Reading a nanobody interface on a bacterial glutamine methyltransferase

The most distinctive feature of this site is a single lysine on a surface helix of the target, which the nanobody surrounds with an aromatic ring, an amide, a greasy side chain and an acid. The target is peptide chain release factor N(5)-glutamine methyltransferase from Eubacteriales, an enzyme that methylates a glutamine in the release factors that end protein synthesis. The structures here are computed, and so is every verdict on binding: each comes from a predicted estimate of the interface, not from an experiment.

Target sequence: MPRPDTEPLVEEIIELTKDKKMLNIVDIGTGSGAISVSLAKYIDNCHVYSLDISEKALSIGKKNAISNKVNSKIDFIESNLFSGIKDKNIKLDLIVSNPPYIRKKDIDTLHTQVKDYEPYIALEGGEDGLDFYRSITKESVCYLKDGGILAFEVGHDQAKDVYDIMKDNGYSKIYTKKDLQGIDRVVIGYKL

Starting nanobody sequence: QVQLVESGGGLVQAGGSLRLSCAASGFTFSLLMTWWYRQAPGKEREWVAAIEYDGAYTWYADSVKGRFTISRDNAKNTVYLQMNSLKPEDTAVYYCNVLTRSRSRGLEDYWGQGTQVTVSA

Predicted complex (target, then binder):
Amino acid sequence: MPRPDTEPLVEEIIELTKDKKMLNIVDIGTGSGAISVSLAKYIDNCHVYSLDISEKALSIGKKNAISNKVNSKIDFIESNLFSGIKDKNIKLDLIVSNPPYIRKKDIDTLHTQVKDYEPYIALEGGEDGLDFYRSITKESVCYLKDGGILAFEVGHDQAKDVYDIMKDNGYSKIYTKKDLQGIDRVVIGYKL
Amino acid sequence: QVQLVESGGGLVQAGGSLRLSCAASGFTFSLLMTWWYRQAPGKEREWVAAIEYDGAYTWYADSVKGRFTISRDNAKNTVYLQMNSLKPEDTAVYYCNVLTRSRSRGLEDYWGQGTQVTVSA
């Protein structure tokens, strides 16, 4: 099992997939690769496509994968959402993402140091903070196998909206998972 | 006025064919990926097919692969769904859909009114 302070998203995915063989996984907006590296480390038979628009983030992710000895299980690909895998004709078992969730109006009230560590544009998710969830969910139907899983980390007040986005796009068996503080942090849905 | 209008639905015997059209007004399909969805009574909305803005990539749900073909004619601002070898299970209202930026809100879904397809045994 992951460390006690491991992200609820990773823990739930590991539980959902522990009896499965050979998973193809995409991590959208991988950043430093934390989700990808954790999944590759704890899921025995998987291949992870770690997608990000930022070459700098991908470079950091590659170093982290090497340090954790999972680099053979992960492809790091420069991509705007799914664009980097269109040509690969891949059907996925799992799509996972922790996209930006901060609304445009809330960005103006953020502490300066948060803005310094993350690009200002990467923090913006549209007027209601949900544009990345909408775009990823809409495109994900094209890449998931039937029975495939879409999994998101969400901001503290976004779980219901993300649930509804998934439902409107034909996902089923949609549920949420809480962190240790009892806050909804994960939304899971199945493509039928 | 921004609108999507589906047409081409109807009643058909199992094994038959229909061609659905989705015509856009108020915006240009040649800049947008387009999806087909369907919804049968009492069921959740189900994705069917998708096509990239230039037609270079297409995607299909497993339930329709090999039977349905999505295509587009950007000169006519229209997307098509050719449905062959129809089954009673294909009975549903079929919707076309785009996701595009609004001027003030970011990305929004736009849906047509739907067209009924009924496949009799």

Nanobody residues are numbered sequentially along the chain shown. The lysine is K138 of the target. In the starting model, the nanobody's W35 packs on it and hydrogen-bonds to its backbone, N97 hydrogen-bonds to it, L99 packs against it and D109 forms a salt bridge with it. Nearby on the target, D131 meets the nanobody's L107, which packs on it and also reaches it through a backbone hydrogen bond. At another edge, the target's K86 pairs with the nanobody's E52, while Y57 packs on K86 and D87. W47 and W59 cover the target's C142 and its neighbors. Each round below tests a replacement against the parent sequence, meaning the best design so far.

The first round makes the replacement L107R, in the third binding loop (CDR3). It is strongly disfavored by the calculation, and the parent sequence stays as it is. In the parent, L107 packs on the target's D131 and holds it with a backbone hydrogen bond; with arginine, the model gives no reliable placement for this residue. An arginine could in principle attract D131, so opposite charge alone does not rescue the position. A likely reason is that a long, charged side chain is a poor substitute for a compact, nonpolar one.

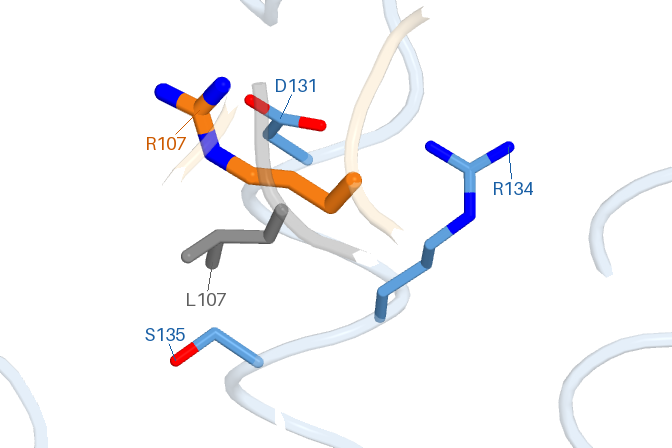
Close-up of L107R laid onto the earlier design's pose, with the old side chain in gray, the new one in orange and the target's D131, R134 and S135 in blue. Here and below, any dashes link polar atoms that lie close in one sampled model; some don't hold up in repeat predictions, and the text doesn't count them.

The second round returns to the same residue with L107D. The variant is expected to be a far weaker binder, so leucine remains in the parent sequence. The packing and backbone hydrogen bond to the target's D131 can no longer be modelled with confidence. Here the chemistry is easier to read: aspartate is polar and negatively charged, and it would sit close to another acid, so repulsion probably adds to the loss of the nonpolar side chain.

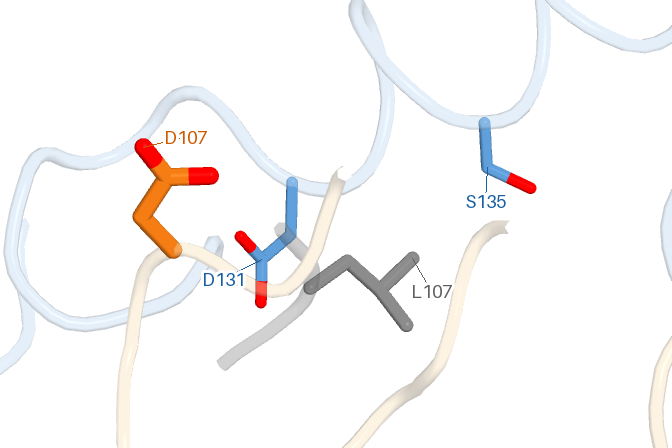
Close-up of L107D laid onto the earlier design's pose, with the target's D131 and S135.

Next comes R105V, two residues earlier in CDR3. Predicted affinity is much lower, and R105 is kept. In the parent, this arginine only grazes the target's E127 and D131, and the valine has no dependable position in the model. Valine gives up a positive charge facing two acids, which may cost something, but so slight a contact does not explain so large a drop.

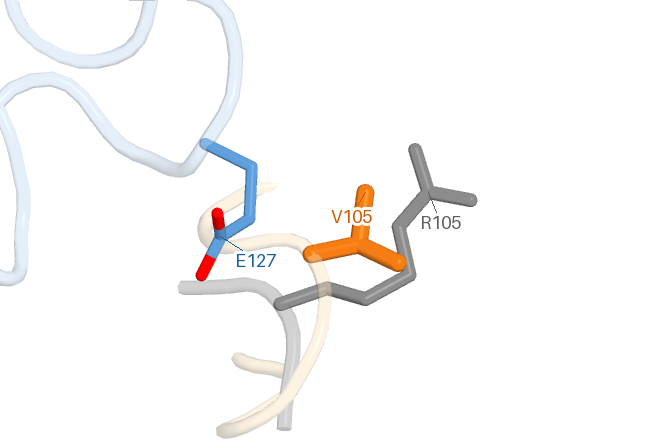
Close-up of R105V, with the target's E127.

The fourth round tries L107F, which keeps the position nonpolar but makes it larger and aromatic. The calculation disfavors it by a wide margin, and the parent sequence is unchanged. Again the leucine's contacts with the target's D131 give way to a placement that cannot be trusted. Since phenylalanine is nonpolar too, greasiness is evidently not enough; its bulkier, flat ring may simply not fit where leucine does.

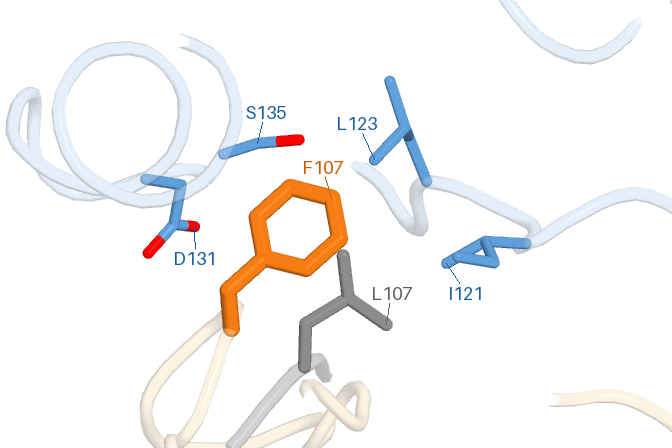
Close-up of L107F, with the target's I121, L123, D131 and S135.

In the fifth round the replacement is G106N, also in CDR3. The modelled interface improves, and N106 is carried forward into the parent sequence. Glycine, which has no side chain beyond a hydrogen, makes only marginal contact with the target's D131. Asparagine's side chain hydrogen-bonds to the backbone of E127 and D128, forms a further hydrogen bond with D128 and packs on it. Its neighbor R105 now packs on E127 as well, while the nanobody's D62 no longer packs on the target's D146. The probable benefit is a small, uncharged polar group that can hydrogen-bond where glycine has nothing to offer.

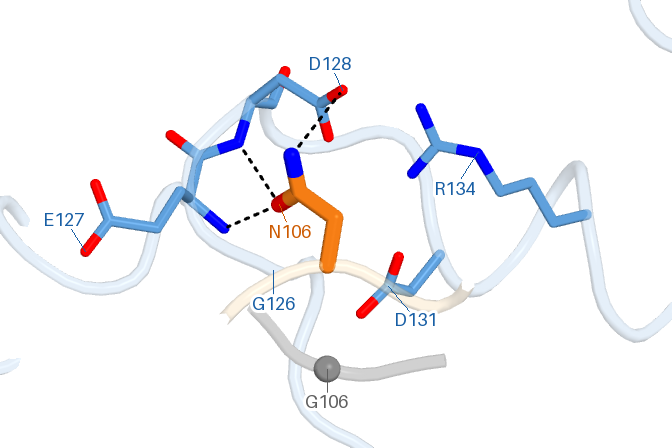
Close-up of G106N, with the target's G126, E127, D128, D131 and R134.

The sixth round makes two replacements together, N97Q and L99Q, both in CDR3 and both facing the central lysine. The pair is expected to be a far weaker binder, and neither is kept. In the parent, N97 hydrogen-bonds to the target's K138, while L99 packs on K138 and R134; neither glutamine is placed convincingly. Swapping leucine for a polar amide probably weakens the nonpolar packing, and glutamine is longer than asparagine, but the round cannot say how much either change contributes.

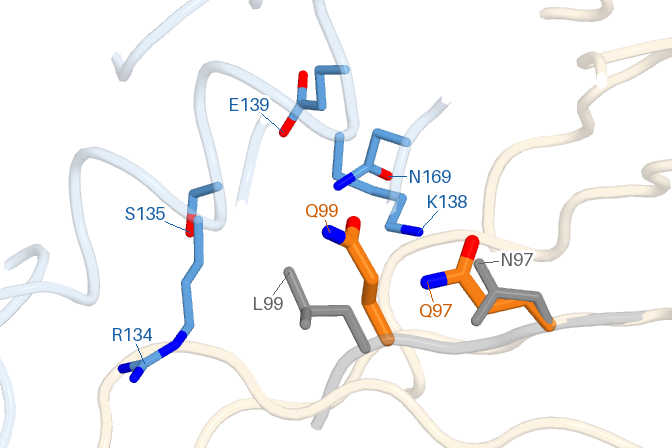
Close-up of N97Q and L99Q laid onto the earlier design's pose, with the target's R134, S135, K138, E139 and N169.

Another CDR3 pair follows: L99F with L107M. Predicted affinity is lower, though the fall is less severe than in the sixth round, and both leucines stay. On paper the contacts hold up well. F99 packs on the target's R134, S135 and K138, one residue more than L99 reaches, and M107 keeps both the packing and the backbone hydrogen bond to D131. The one listed loss is W35's hydrogen bond to the backbone of K138. The contacts therefore give no clear explanation, and the result cannot be assigned to either replacement.

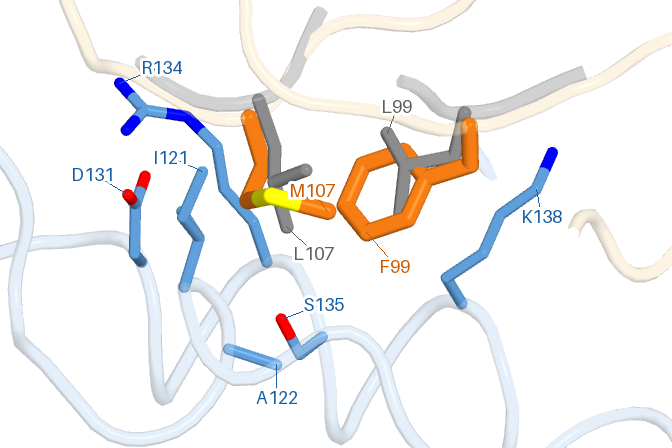
Close-up of L99F and L107M, with the target's I121, A122, D131, R134, S135 and K138.

The eighth round replaces the same leucine by proline, L107P. The calculation strongly disfavors this variant, and L107 remains. The parent's packing and backbone hydrogen bond to the target's D131 are replaced by an uncertain placement. Proline's side chain closes back onto its own backbone and stiffens it, so it may disturb the loop at a residue whose backbone takes part in binding.

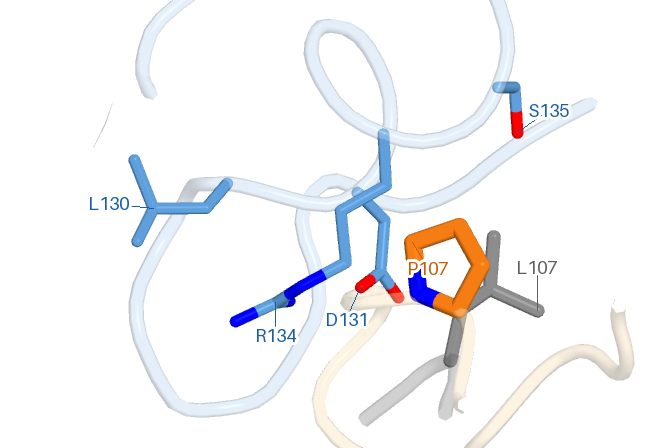
Close-up of L107P laid onto the earlier design's pose, with the target's L130, D131, R134 and S135.

With L107Y, the ninth round adds an aromatic ring carrying a hydroxyl group. Much weaker binding is predicted, and the parent sequence does not change. As with phenylalanine, the model cannot settle the new side chain with confidence, and the leucine's contacts with the target's D131 are no longer assured. Size is the likeliest common problem, and tyrosine's extra polar group offers no rescue.

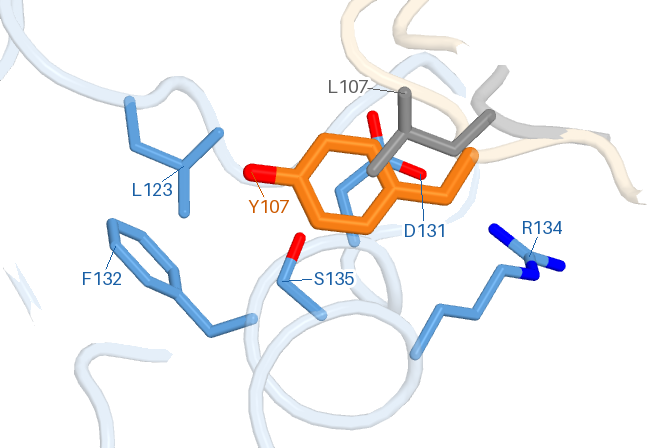
Close-up of L107Y, with the target's L123, D131, F132, R134 and S135.

The tenth round pairs L32I, in the first binding loop (CDR1), with Y53K, in the second (CDR2). The calculation favors the pair, and both replacements enter the parent sequence. Neither original residue has a steady contact with the target, and I32 has none either. K53 comes just within reach of the target's E118, where opposite charges may help a little. Elsewhere, the nanobody's Y37 gains a hydrogen bond to K138, while W35 loses its hydrogen bond to that lysine's backbone and L99 stops packing on R134. Because the two changes arrive together, the gain belongs to the pair and not to K53 alone.

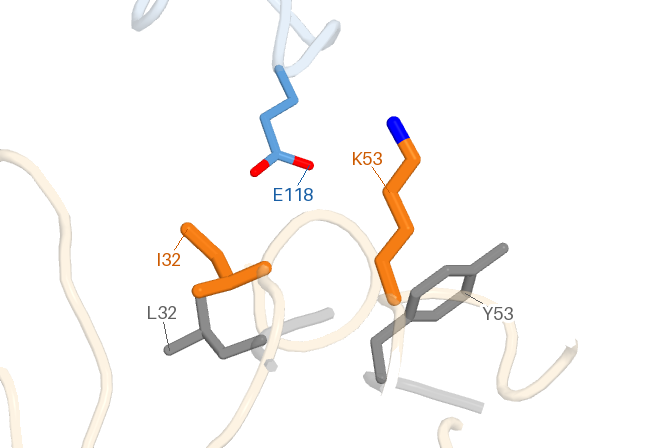
Close-up of L32I and Y53K, with the target's E118.

L31H, in CDR1, is the replacement in round eleven. Predicted affinity is about the same, and L31 is retained. Neither leucine nor histidine makes a steady contact with the target, so a switch from a nonpolar side chain to a polar aromatic one has little to act on here.

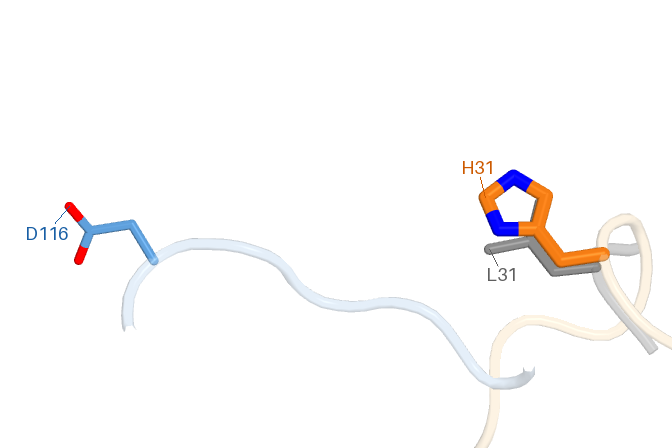
Close-up of L31H, with the target's D116.

Round twelve turns to CDR2 with A50P. The calculation neither favors nor disfavors it to any real degree, and A50 stays. Alanine only brushes the target's C142, whereas proline packs on it, and W35 gains packing on V141. More nonpolar contact might be expected to help, yet the predicted effect is flat; the contacts do not show what offsets it.

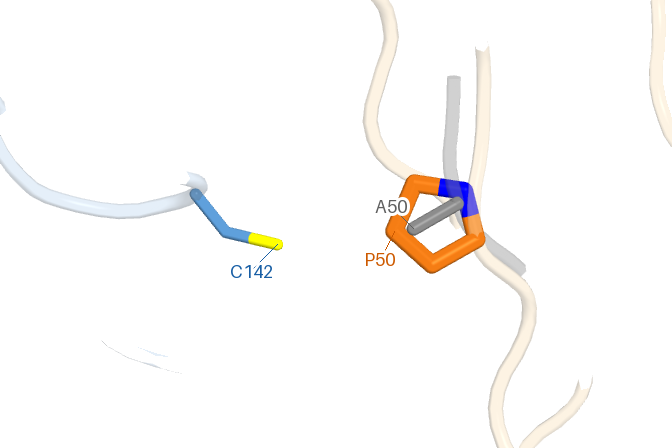
Close-up of A50P, with the target's C142.

In round thirteen R105 is changed again, this time by R105S. The modelled interface holds level, and the arginine is kept. In the current parent, R105 packs on the target's E127 but also lies near K104, a like charge. S105 packs on both residues without carrying a charge. Losing an attraction to E127 and a repulsion from K104 may roughly cancel out. The result also warns against blaming the earlier failure of valine on lost charge alone, although that test was made before N106 was in place.

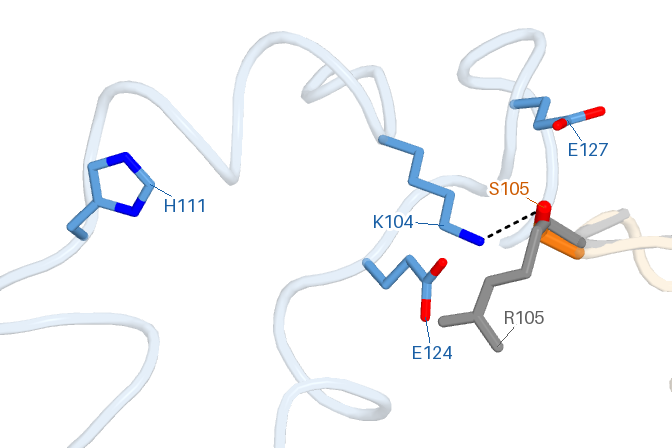
Close-up of R105S, with the target's K104, H111, E124 and E127.

The next replacement, E52D, shortens an acidic side chain in CDR2. It is expected to be a stronger binder, and D52 joins the parent sequence. Glutamate and aspartate both form a salt bridge with the target's K86, so the key charge pairing survives. What is new is that the nanobody's W59 now packs on K86 too. A plausible reading is that the shorter acid keeps the attraction while leaving room for that extra packing.

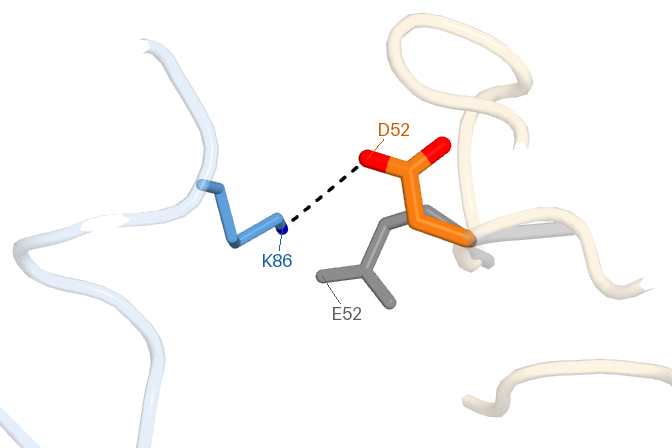
Close-up of E52D, with the target's K86.

Round fifteen combines R101A with L107P, both in CDR3. Predicted affinity is far lower, and neither replacement is accepted. In the parent, R101 forms a salt bridge with the target's D131, the same residue that L107 packs on and hydrogen-bonds through its backbone. Neither new residue is modelled dependably. Alanine cannot replace arginine's charge, but L107P was also strongly disfavored by itself in an earlier parent, so this pair does not reveal how much R101 matters.

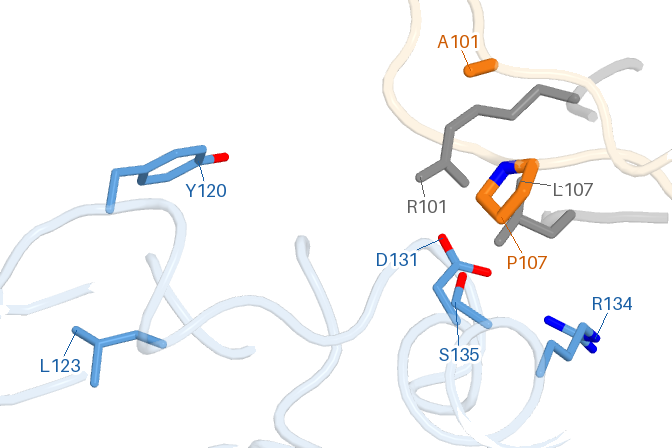
Close-up of R101A and L107P, with the target's Y120, L123, D131, R134 and S135.

Round sixteen makes the replacement N106G, restoring the original glycine within the current parent. The modelled interface deteriorates sharply, and N106 stays. The asparagine's hydrogen bonds to D128 and to the backbone of E127 and D128 disappear, leaving only a faint touch on the target's D131. The whole nanobody also shifts: R101 packs on I121 and L107 on A122, while W35 loses its packing on C142 and Y37 its hydrogen bond to K138. Removing the polar side chain is the probable trigger, since glycine cannot replace its hydrogen bonds.

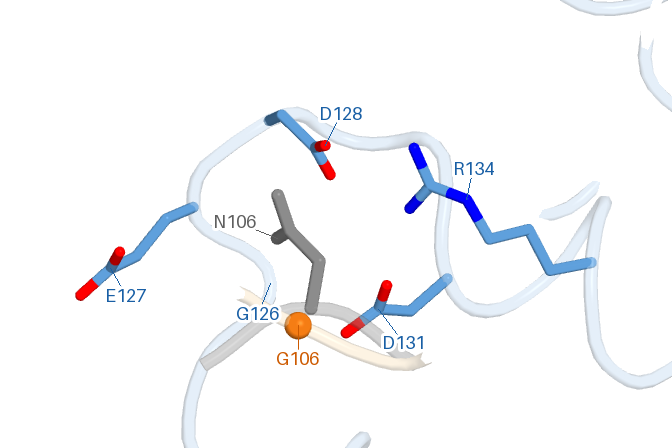
Close-up of N106G, with the target's G126, E127, D128, D131 and R134.

Round seventeen trims the familiar leucine with L107A. This variant, too, is expected to be a far weaker binder, and L107 is retained. Alanine keeps the backbone hydrogen bond to the target's D131 but loses the packing. Around it, contacts are exchanged: W35 regains its hydrogen bond to the backbone of K138, Y37 bonds to N169 instead of K138, and W47 packs on K191, while M33 loses E139 and W35 loses C142. The backbone bond alone is evidently not enough; alanine is probably too small to fill leucine's role.

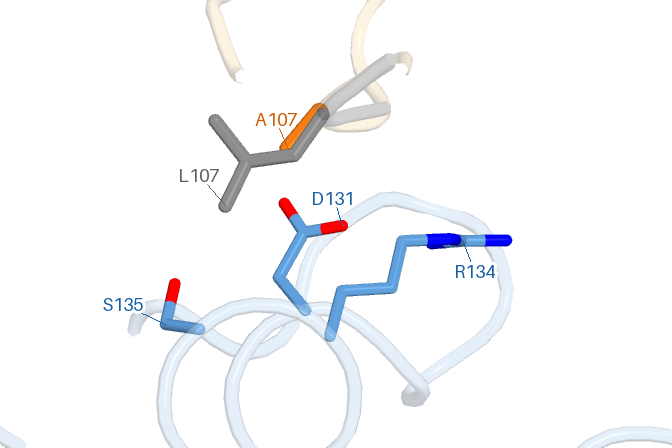
Close-up of L107A, with the target's D131, R134 and S135.

The best design overall is the parent sequence as it now stands, with L32I, E52D, Y53K and G106N. It is predicted to bind far better than the starting nanobody.

Final nanobody sequence: QVQLVESGGGLVQAGGSLRLSCAASGFTFSLIMTWWYRQAPGKEREWVAAIDKDGAYTWYADSVKGRFTISRDNAKNTVYLQMNSLKPEDTAVYYCNVLTRSRSRNLEDYWGQGTQVTVSA

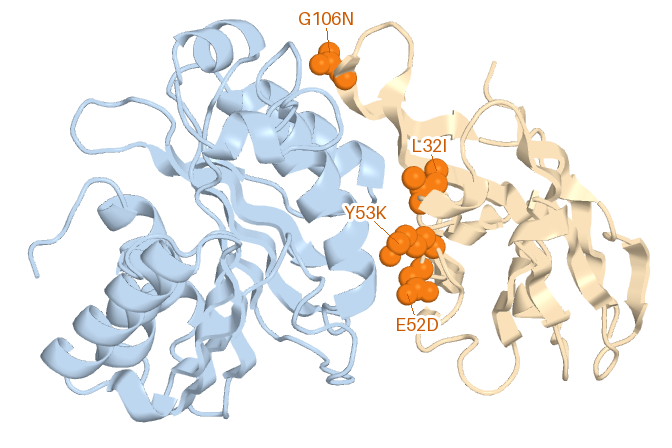
The whole final complex, with the target in pale blue, the nanobody in pale orange and the side chains that differ from the start shown as orange spheres.

What does this target want from a binder? The predictions favor a design that meets K138 with several kinds of chemistry at once: in the final model, W35 and L99 pack on it, Y37 and N97 hydrogen-bond to it, and D109 supplies the opposite charge. Most of these residues are never varied, so their importance is inferred from contacts. Position 99 appears to suit a nonpolar side chain, but its two replacements were each tested alongside another change, so that preference remains tentative.

The clearest lesson concerns position 107, beside the target's D131. Leucine is favored there over every single replacement tried: charged arginine and aspartate, bulky phenylalanine and tyrosine, stiff proline and small alanine. Methionine was tested only together with L99F, so its own effect is unknown. The predictions favor a mid-sized nonpolar side chain, and they suggest that keeping the backbone hydrogen bond does not make up for losing its packing.

Position 106 calls for a small polar side chain that can hydrogen-bond around E127 and D128. Asparagine is favored over glycine in both directions of the exchange, the best-supported gain of the run. Next to it, position 105 tolerates arginine or serine in the later parent, while valine is best avoided on the evidence of the earlier one. R101 is well placed to pair with D131, though its separate value is untested.

Facing K86, position 52 needs an acid, and the shorter aspartate is favored over glutamate; no uncharged residue was tried. W59 and W47 offer broad aromatic surfaces to the patch around C142, again judged from contacts alone. A lysine at position 53 may help near E118, but its benefit cannot be separated from that of L32I. Positions 31 and 50 appear forgiving, at least toward the replacements tried. Overall, the predictions favor preserving the leucine at 107, matching the target's charged residues with opposite charges where they are within reach, and adding small polar groups where the target's backbone is open to hydrogen bonding.